# An antibody Fv against a Rotaria DUF4476 domain-containing protein

The binder covers a patch of helices and adjoining loops on a DUF4476 domain-containing protein from Rotaria. This surface mixes small, aromatic and charged residues, and includes the C-terminal end of the sequence shown.

Target: MNSSMFDYLVRTVKKNNCPIYQMETIQVAIGAAGQVSGSQVAQLLKSVSTDDDKLELAKMAYGYAVDPASYATIVGETFSSSYTKAVLNAYIQRHW

Starting Fv: VH: EVQLVQSGAEVKKPGESLKISCKGSGYTFTRYYIGWVRQMPGKGLEWMGIIHPGQGNTRYSPSFQGQVTISADKSISTAYLQWSSLKASDTAMYYCARYDMVKRSFDFWGQGTLVTVSS VL: DIQMTQSPSSLSASVGDRVTITCRASQSIENELNWYQQKPGKAPKLLIYAASKLQSGVPSRFSGSGSGTDFTLTISSLQPEDFATYYCQQVYDTPWTFGQGTKVEVK

Computed backbone of the complex, before any changes:
Amino acid sequence: MNSSMFDYLVRTVKKNNCPIYQMETIQVAIGAAGQVSGSQVAQLLKSVSTDDDKLELAKMAYGYAVDPASYATIVGETFSSSYTKAVLNAYIQRHW
Amino acid sequence: EVQLVQSGAEVKKPGESLKISCKGSGYTFTRYYIGWVRQMPGKGLEWMGIIHPGQGNTRYSPSFQGQVTISADKSISTAYLQWSSLKASDTAMYYCARYDMVKRSFDFWGQGTLVTVSS
Amino acid sequence: DIQMTQSPSSLSASVGDRVTITCRASQSIENELNWYQQKPGKAPKLLIYAASKLQSGVPSRFSGSGSGTDFTLTISSLQPEDFATYYCQQVYDTPWTFGQGTKVEVK
């Protein structure tokens, strides 16, 4: 995702803490951009409150990742729980 | 328009080395995996492995692990399939294909490279 | 490894026929199944992904259904350009295996 679109997205997601709004806005923006980095996903997930919502977004965004080999390590650090990190790792191991 | 253009047909002898190529155009080459698929004469399709040219990571089918090398040169948008020592059983058509991680499918294919290995 | 078994191995059909090809996985692959068409001397072409989703530019007479272990490709009204070999492929787990193929021939 280009830096200006990304900066706008980060600000937009920070302004509204409604989980449904955040999830939809991130998913639409990533799909429209067609690409995203693991570090961009990790930064967006900082505005998302629960590991369940972070995991859902992390799984969706993985298909758009420009850095799939490092994605799990970078994004996994945003989770509160090692269980959720392990679930993401298992997902990526099978889905690529 | 997405295109994958492969190198031309090869006629080789057992024991010779070979490197065939697959050049991608019309898309960001470093964003998609490139896979290699073998089709032996009169047979079906076999997945050999994939590479991400942007990250350099590879995954091989166990049947081809150690038998071939998959590589890429992202500066020229090209993926490669390579043998150090060909066998007669390597006679086949070899396809490259772009793997789309969202669809989880090979959505664009090269035209194929026929490799014939005979004494 | 996940085995993919297609039925039938070949069939004869006429233009206008409804053609059904089945693919069975040796274990559940959820919806992670693709269908490809291959004509003699040509590269495979993606028709269906995620069991039922039509690839861009593929005619609507092609459809896919199924989940788990049993999958079906249907051609609602066979056209002259549809005589080809059809392959299913699972992408649930590596190695990503193909079915043995189904050849659709002119009757």

All structures are computed, and the binding effects estimated from them have not been tested experimentally. Binder residues are marked HC (heavy chain) or LC (light chain), and unmarked residues belong to the target. Numbering is sequential along each chain. Each trial modifies the parent, the best design so far.

## Trial 1: HC R31->K

The binder bearing HC R31->K is predicted to engage the target far less tightly than the parent does. In CDR-H1, the arginine hydrogen bonds to the G34 backbone. With lysine, the binder cannot be placed reliably, suggesting that positive charge alone cannot replace the guanidinium group.

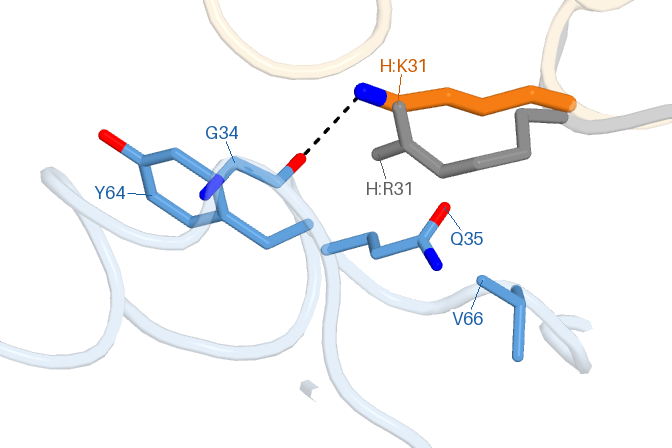
HC R31->K, with the old side chain gray, the new one orange, and target G34, Q35, Y64 and V66 blue. In every panel, a dashed line is a polar contact in that particular model; only those that persist from model to model count as bonds in the text.

## Trial 2: HC R104->N

Carrying HC R104->N, the binder is expected to be much weaker than the parent. This CDR-H3 arginine lies against H95 and hydrogen bonds to its backbone. Asparagine may be too short to do both, although the variant's contacts are uncertain.

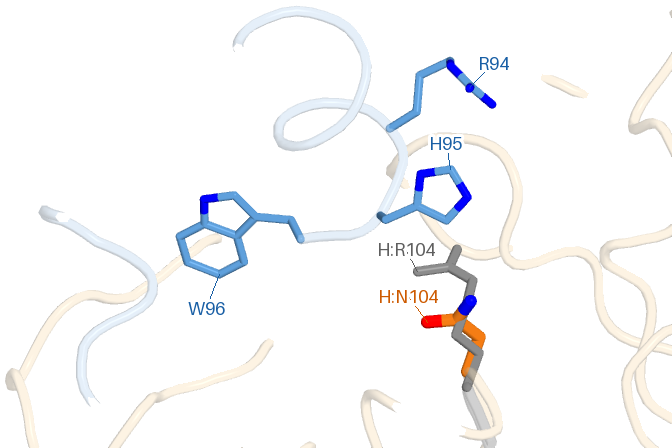
HC R104->N with target R94, H95 and W96.

## Trial 3: HC R104->Y

Set against the parent, the HC R104->Y variant is predicted to bind far more weakly. No dependable arrangement of the complex emerges. Tyrosine offers bulk and a flat face, but apparently cannot replace a flexible, positively charged side chain beside H95.

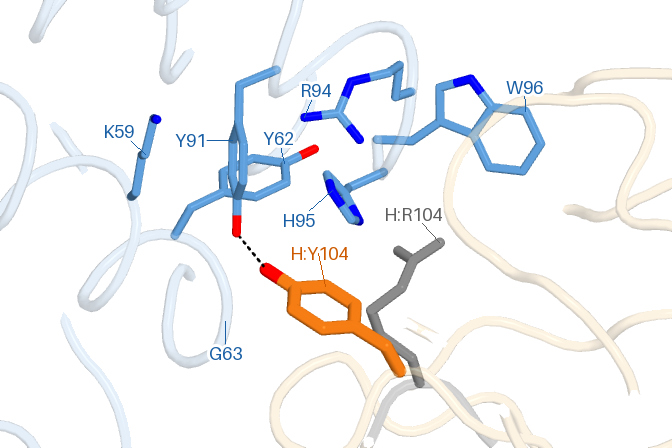
HC R104->Y with target residues including Y91, R94, H95 and W96.

## Trial 4: HC Y33->E

The short prediction for HC Y33->E: much worse binding. The CDR-H1 tyrosine rests against P68, a favorable pairing of aromatic and proline rings. Glutamate plausibly suits that nonpolar contact poorly, though the variant's placement is too uncertain to confirm this.

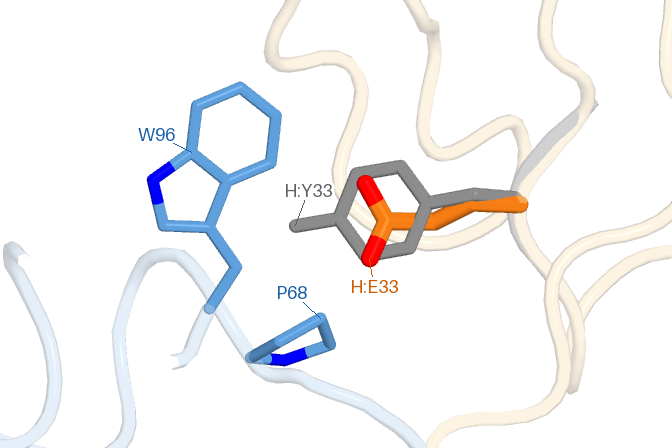
HC Y33->E, laid onto the parent's pose, with target P68 and W96.

## Trial 5: HC R59->E

The swap modeled here is HC R59->E, and it appears to impair binding. Both side chains contact W96 from CDR-H2, and HC Q55 even gains a hydrogen bond to S70. The contacts do not explain the decline, which may reflect the charge reversal.

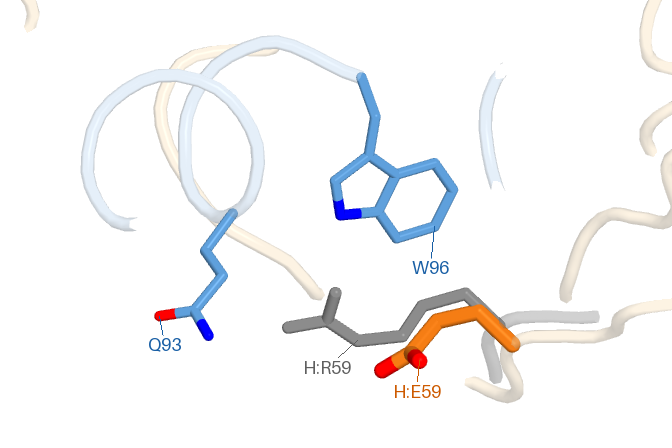
HC R59->E with target Q93 and W96.

## Trial 6: HC H52->F, HC R59->K, HC Y99->F and HC M101->R

The binder bearing HC H52->F, HC R59->K, HC Y99->F and HC M101->R is predicted to engage the target more tightly than the parent does. In CDR-H3, HC M101 touches Y62, G63 and P68. Arginine keeps the latter two contacts and hydrogen bonds to the Y62 and A65 backbones.

HC F52 and HC K59 preserve contacts with P68 and W96 respectively, while neither residue at HC 99 steadily meets the target. HC Y33 loses P68, HC N57 loses A69, and HC V102 loses G63. The new hydrogen bonds may outweigh these losses, but this trial isolates no swap. All four are carried forward.

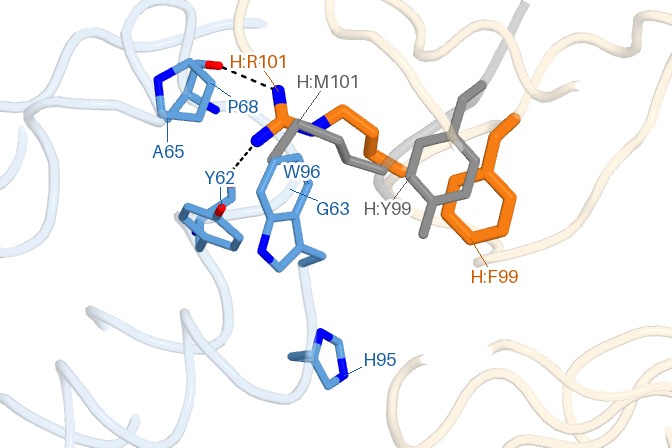
HC M101->R and HC Y99->F with target Y62, G63, A65, P68, H95 and W96.

## Trial 7: HC Y33->F, HC F52->Y, HC K59->M and HC V102->F

Carrying HC Y33->F, HC F52->Y, HC K59->M and HC V102->F, the binder is expected to be much weaker. In the parent, HC Y33 and HC K59 meet W96, HC F52 meets P68, and HC V102 meets Y64. The variant has no reliable placement, so added bulk and lost polarity are only possible causes.

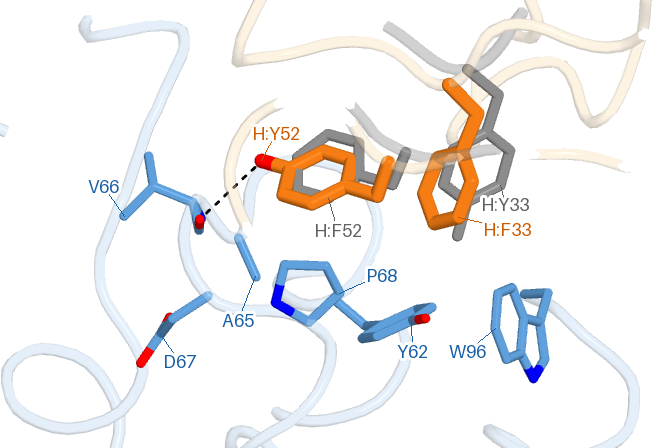
HC F52->Y and HC Y33->F with target residues including V66, P68 and W96.

## Trial 8: HC R104->T

Compared with the parent, the HC R104->T variant is predicted to bind far more weakly. Arginine now hydrogen bonds to the H95 side chain and the H95 and W96 backbones, whereas threonine only grazes H95. New contacts from HC Y33 to Y62 and HC V102 to G63 apparently cannot compensate.

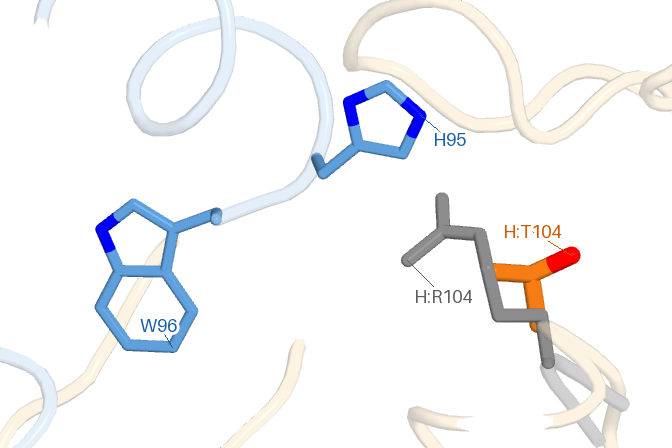
HC R104->T with target H95 and W96.

## Trial 9: HC F52->L

The prediction for HC F52->L, in brief: worse binding. Leucine still contacts P68 from CDR-H2 and HC V102 regains G63, but HC Q55 loses D67. A flat ring may cover the proline better than a branched side chain does.

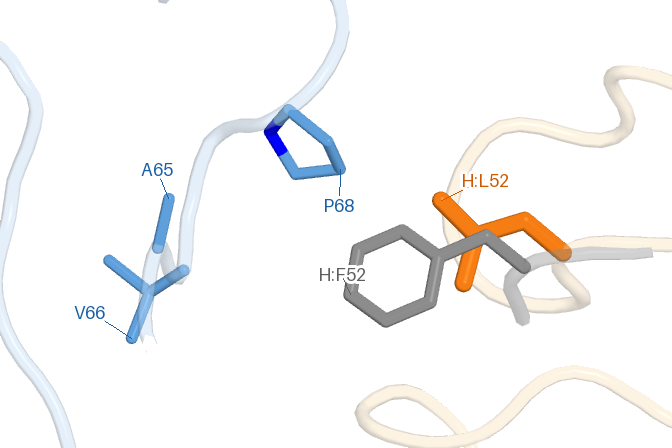
HC F52->L with target A65, V66 and P68.

## Trial 10: HC R101->M

Modeled in this case is HC R101->M, which appears to impair binding severely. Methionine touches Y62, G63 and W96, but its side chain cannot donate hydrogen bonds to the Y62 and A65 backbones. This reversal isolates one swap from trial 6 and supports the importance of those bonds.

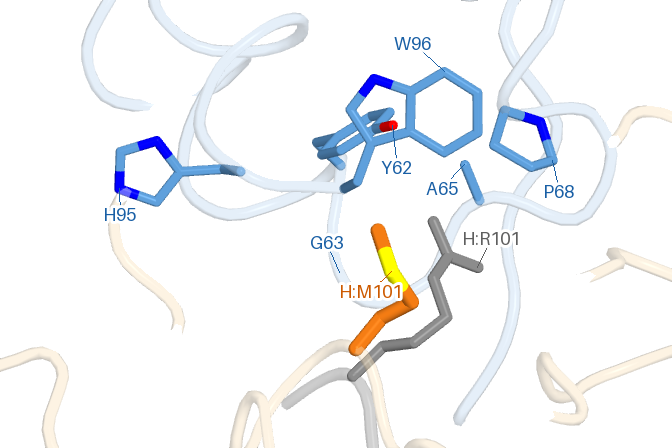
HC R101->M with target Y62, G63, A65, P68, H95 and W96.

## Trial 11: LC T94->D

The binder bearing LC T94->D is predicted to engage the target less tightly than the parent does. The CDR-L3 threonine only brushes R94, and aspartate makes no lasting target contact. Placing an acid near this arginine does not guarantee a salt bridge.

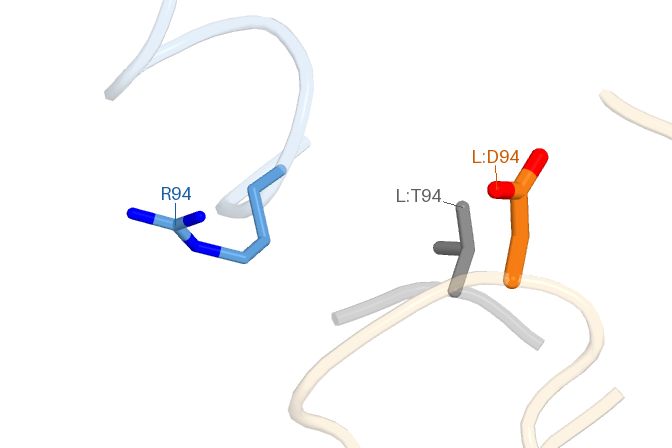
LC T94->D with target R94.

## Trial 12: HC Y33->D, HC V102->A, HC R104->K and LC D93->Y

With HC Y33->D, HC V102->A, HC R104->K and LC D93->Y, the binder is expected to be weaker than the parent. The positions keep their respective partners, W96, Y64, H95 and R94. HC D33 adds a hydrogen bond to W96, while HC K59 and LC T94 gain bonds to the target backbone. HC K104 hydrogen bonds to Y91 and H95 but lacks arginine's bonds to the H95 and W96 backbones. That loss may matter, though the swaps cannot be separated.

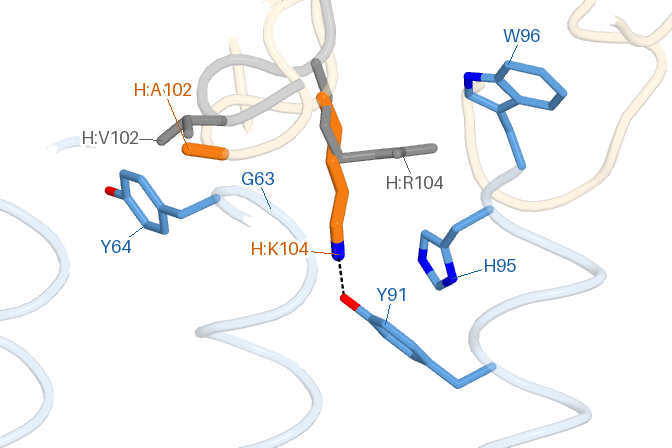
HC R104->K and HC V102->A with target G63, Y64, Y91, H95 and W96.

## Trial 13: LC Y92->S

Set against the parent, the LC Y92->S variant is predicted to bind more tightly. The CDR-L3 tyrosine lies against R94 and bonds to it through its own backbone, whereas serine merely skims R94 and H95. However, LC D93 gains a salt bridge with R94, LC T94 bonds to R94 backbone to backbone, and HC N57 regains A69. Removing the ring may let the loop settle closer. The swap is kept.

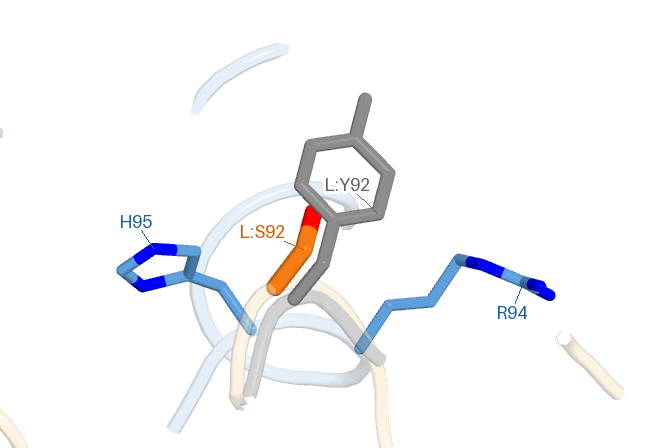
LC Y92->S with target R94 and H95.

## Trial 14: HC I50->L, HC T58->A, HC K59->L and LC S92->D

The short prediction for HC I50->L, HC T58->A, HC K59->L and LC S92->D: much worse binding. Both leucines still contact W96, HC 58 remains peripheral, and LC D92 forms a salt bridge with R94. Yet the hydrogen bonds from HC K59 to the Q93 backbone and from HC R104 to the H95 side chain disappear, and HC N57 loses A69 and W96. These losses probably outweigh the salt bridge, with no single swap demonstrably responsible.

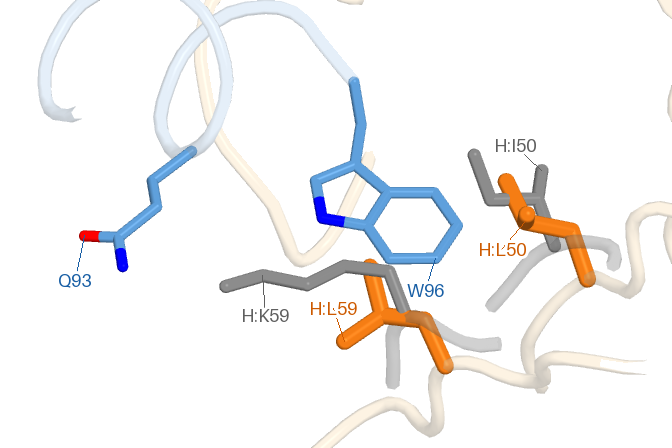
HC K59->L and HC I50->L with target Q93 and W96.

## Trial 15: HC S105->P

The swap modeled here is HC S105->P, and it appears to enhance binding. Neither residue steadily touches the target, so contacts offer no explanation. Proline may stiffen CDR-H3 in a useful shape beside HC R104. The swap is carried forward.

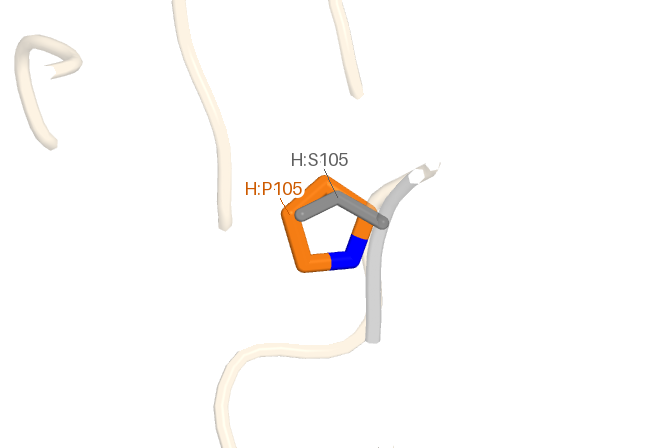
HC S105->P, with no target residue near enough to draw.

## Trial 16: HC R101->G

The binder bearing HC R101->G is predicted to engage the target far less tightly than the parent does. Glycine removes the side chain that bonds to Y62 and A65 and rests against G63 and P68, which probably explains why no convincing complex emerges.

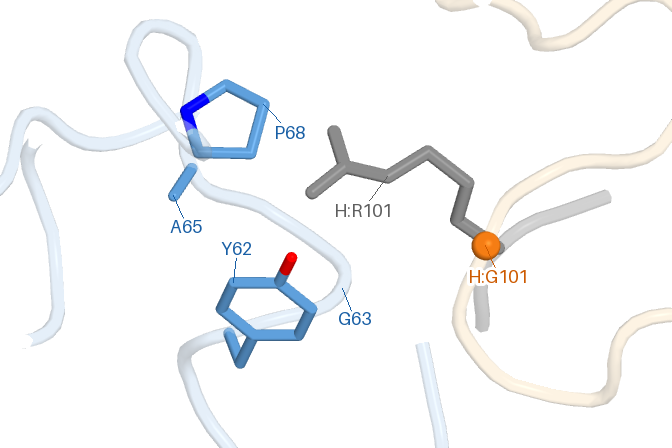
HC R101->G, laid onto the parent's pose, with target Y62, G63, A65 and P68.

## What the predictions favor

The best design comes from trial 15 and is predicted to bind far better than the start. It carries HC H52->F, HC R59->K, HC Y99->F, HC M101->R, HC S105->P and LC Y92->S.

Final Fv: VH: EVQLVQSGAEVKKPGESLKISCKGSGYTFTRYYIGWVRQMPGKGLEWMGIIFPGQGNTKYSPSFQGQVTISADKSISTAYLQWSSLKASDTAMYYCARFDRVKRPFDFWGQGTLVTVSS VL: DIQMTQSPSSLSASVGDRVTITCRASQSIENELNWYQQKPGKAPKLLIYAASKLQSGVPSRFSGSGSGTDFTLTISSLQPEDFATYYCQQVSDTPWTFGQGTKVEVK

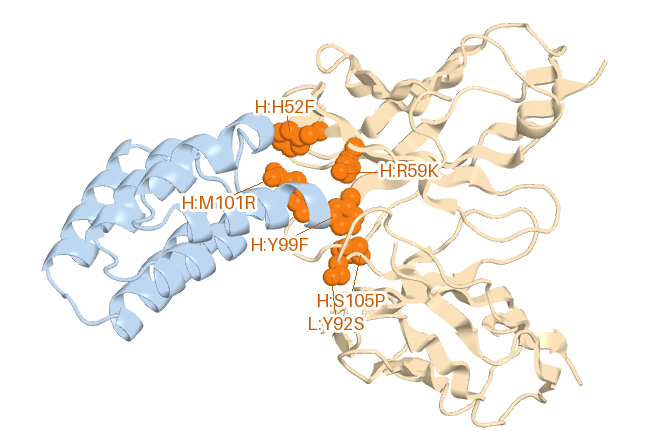
The final complex, with the target pale blue, the binder pale orange and the changed side chains as orange spheres.

The predictions favor arginines that reach the target backbone: HC R31 at G34, HC R101 at Y62 and A65, and HC R104 at H95 and W96. Around them, they favor phenylalanine at HC 52 against P68, with tyrosine at HC 33 and a long basic residue at HC 59 against W96. Serine suits LC 92, where it accompanies closer engagement of R94 by LC D93 and LC T94, and proline suits HC 105. They disfavor replacing those three arginines, or introducing acids at HC 33, HC 59 or LC 94.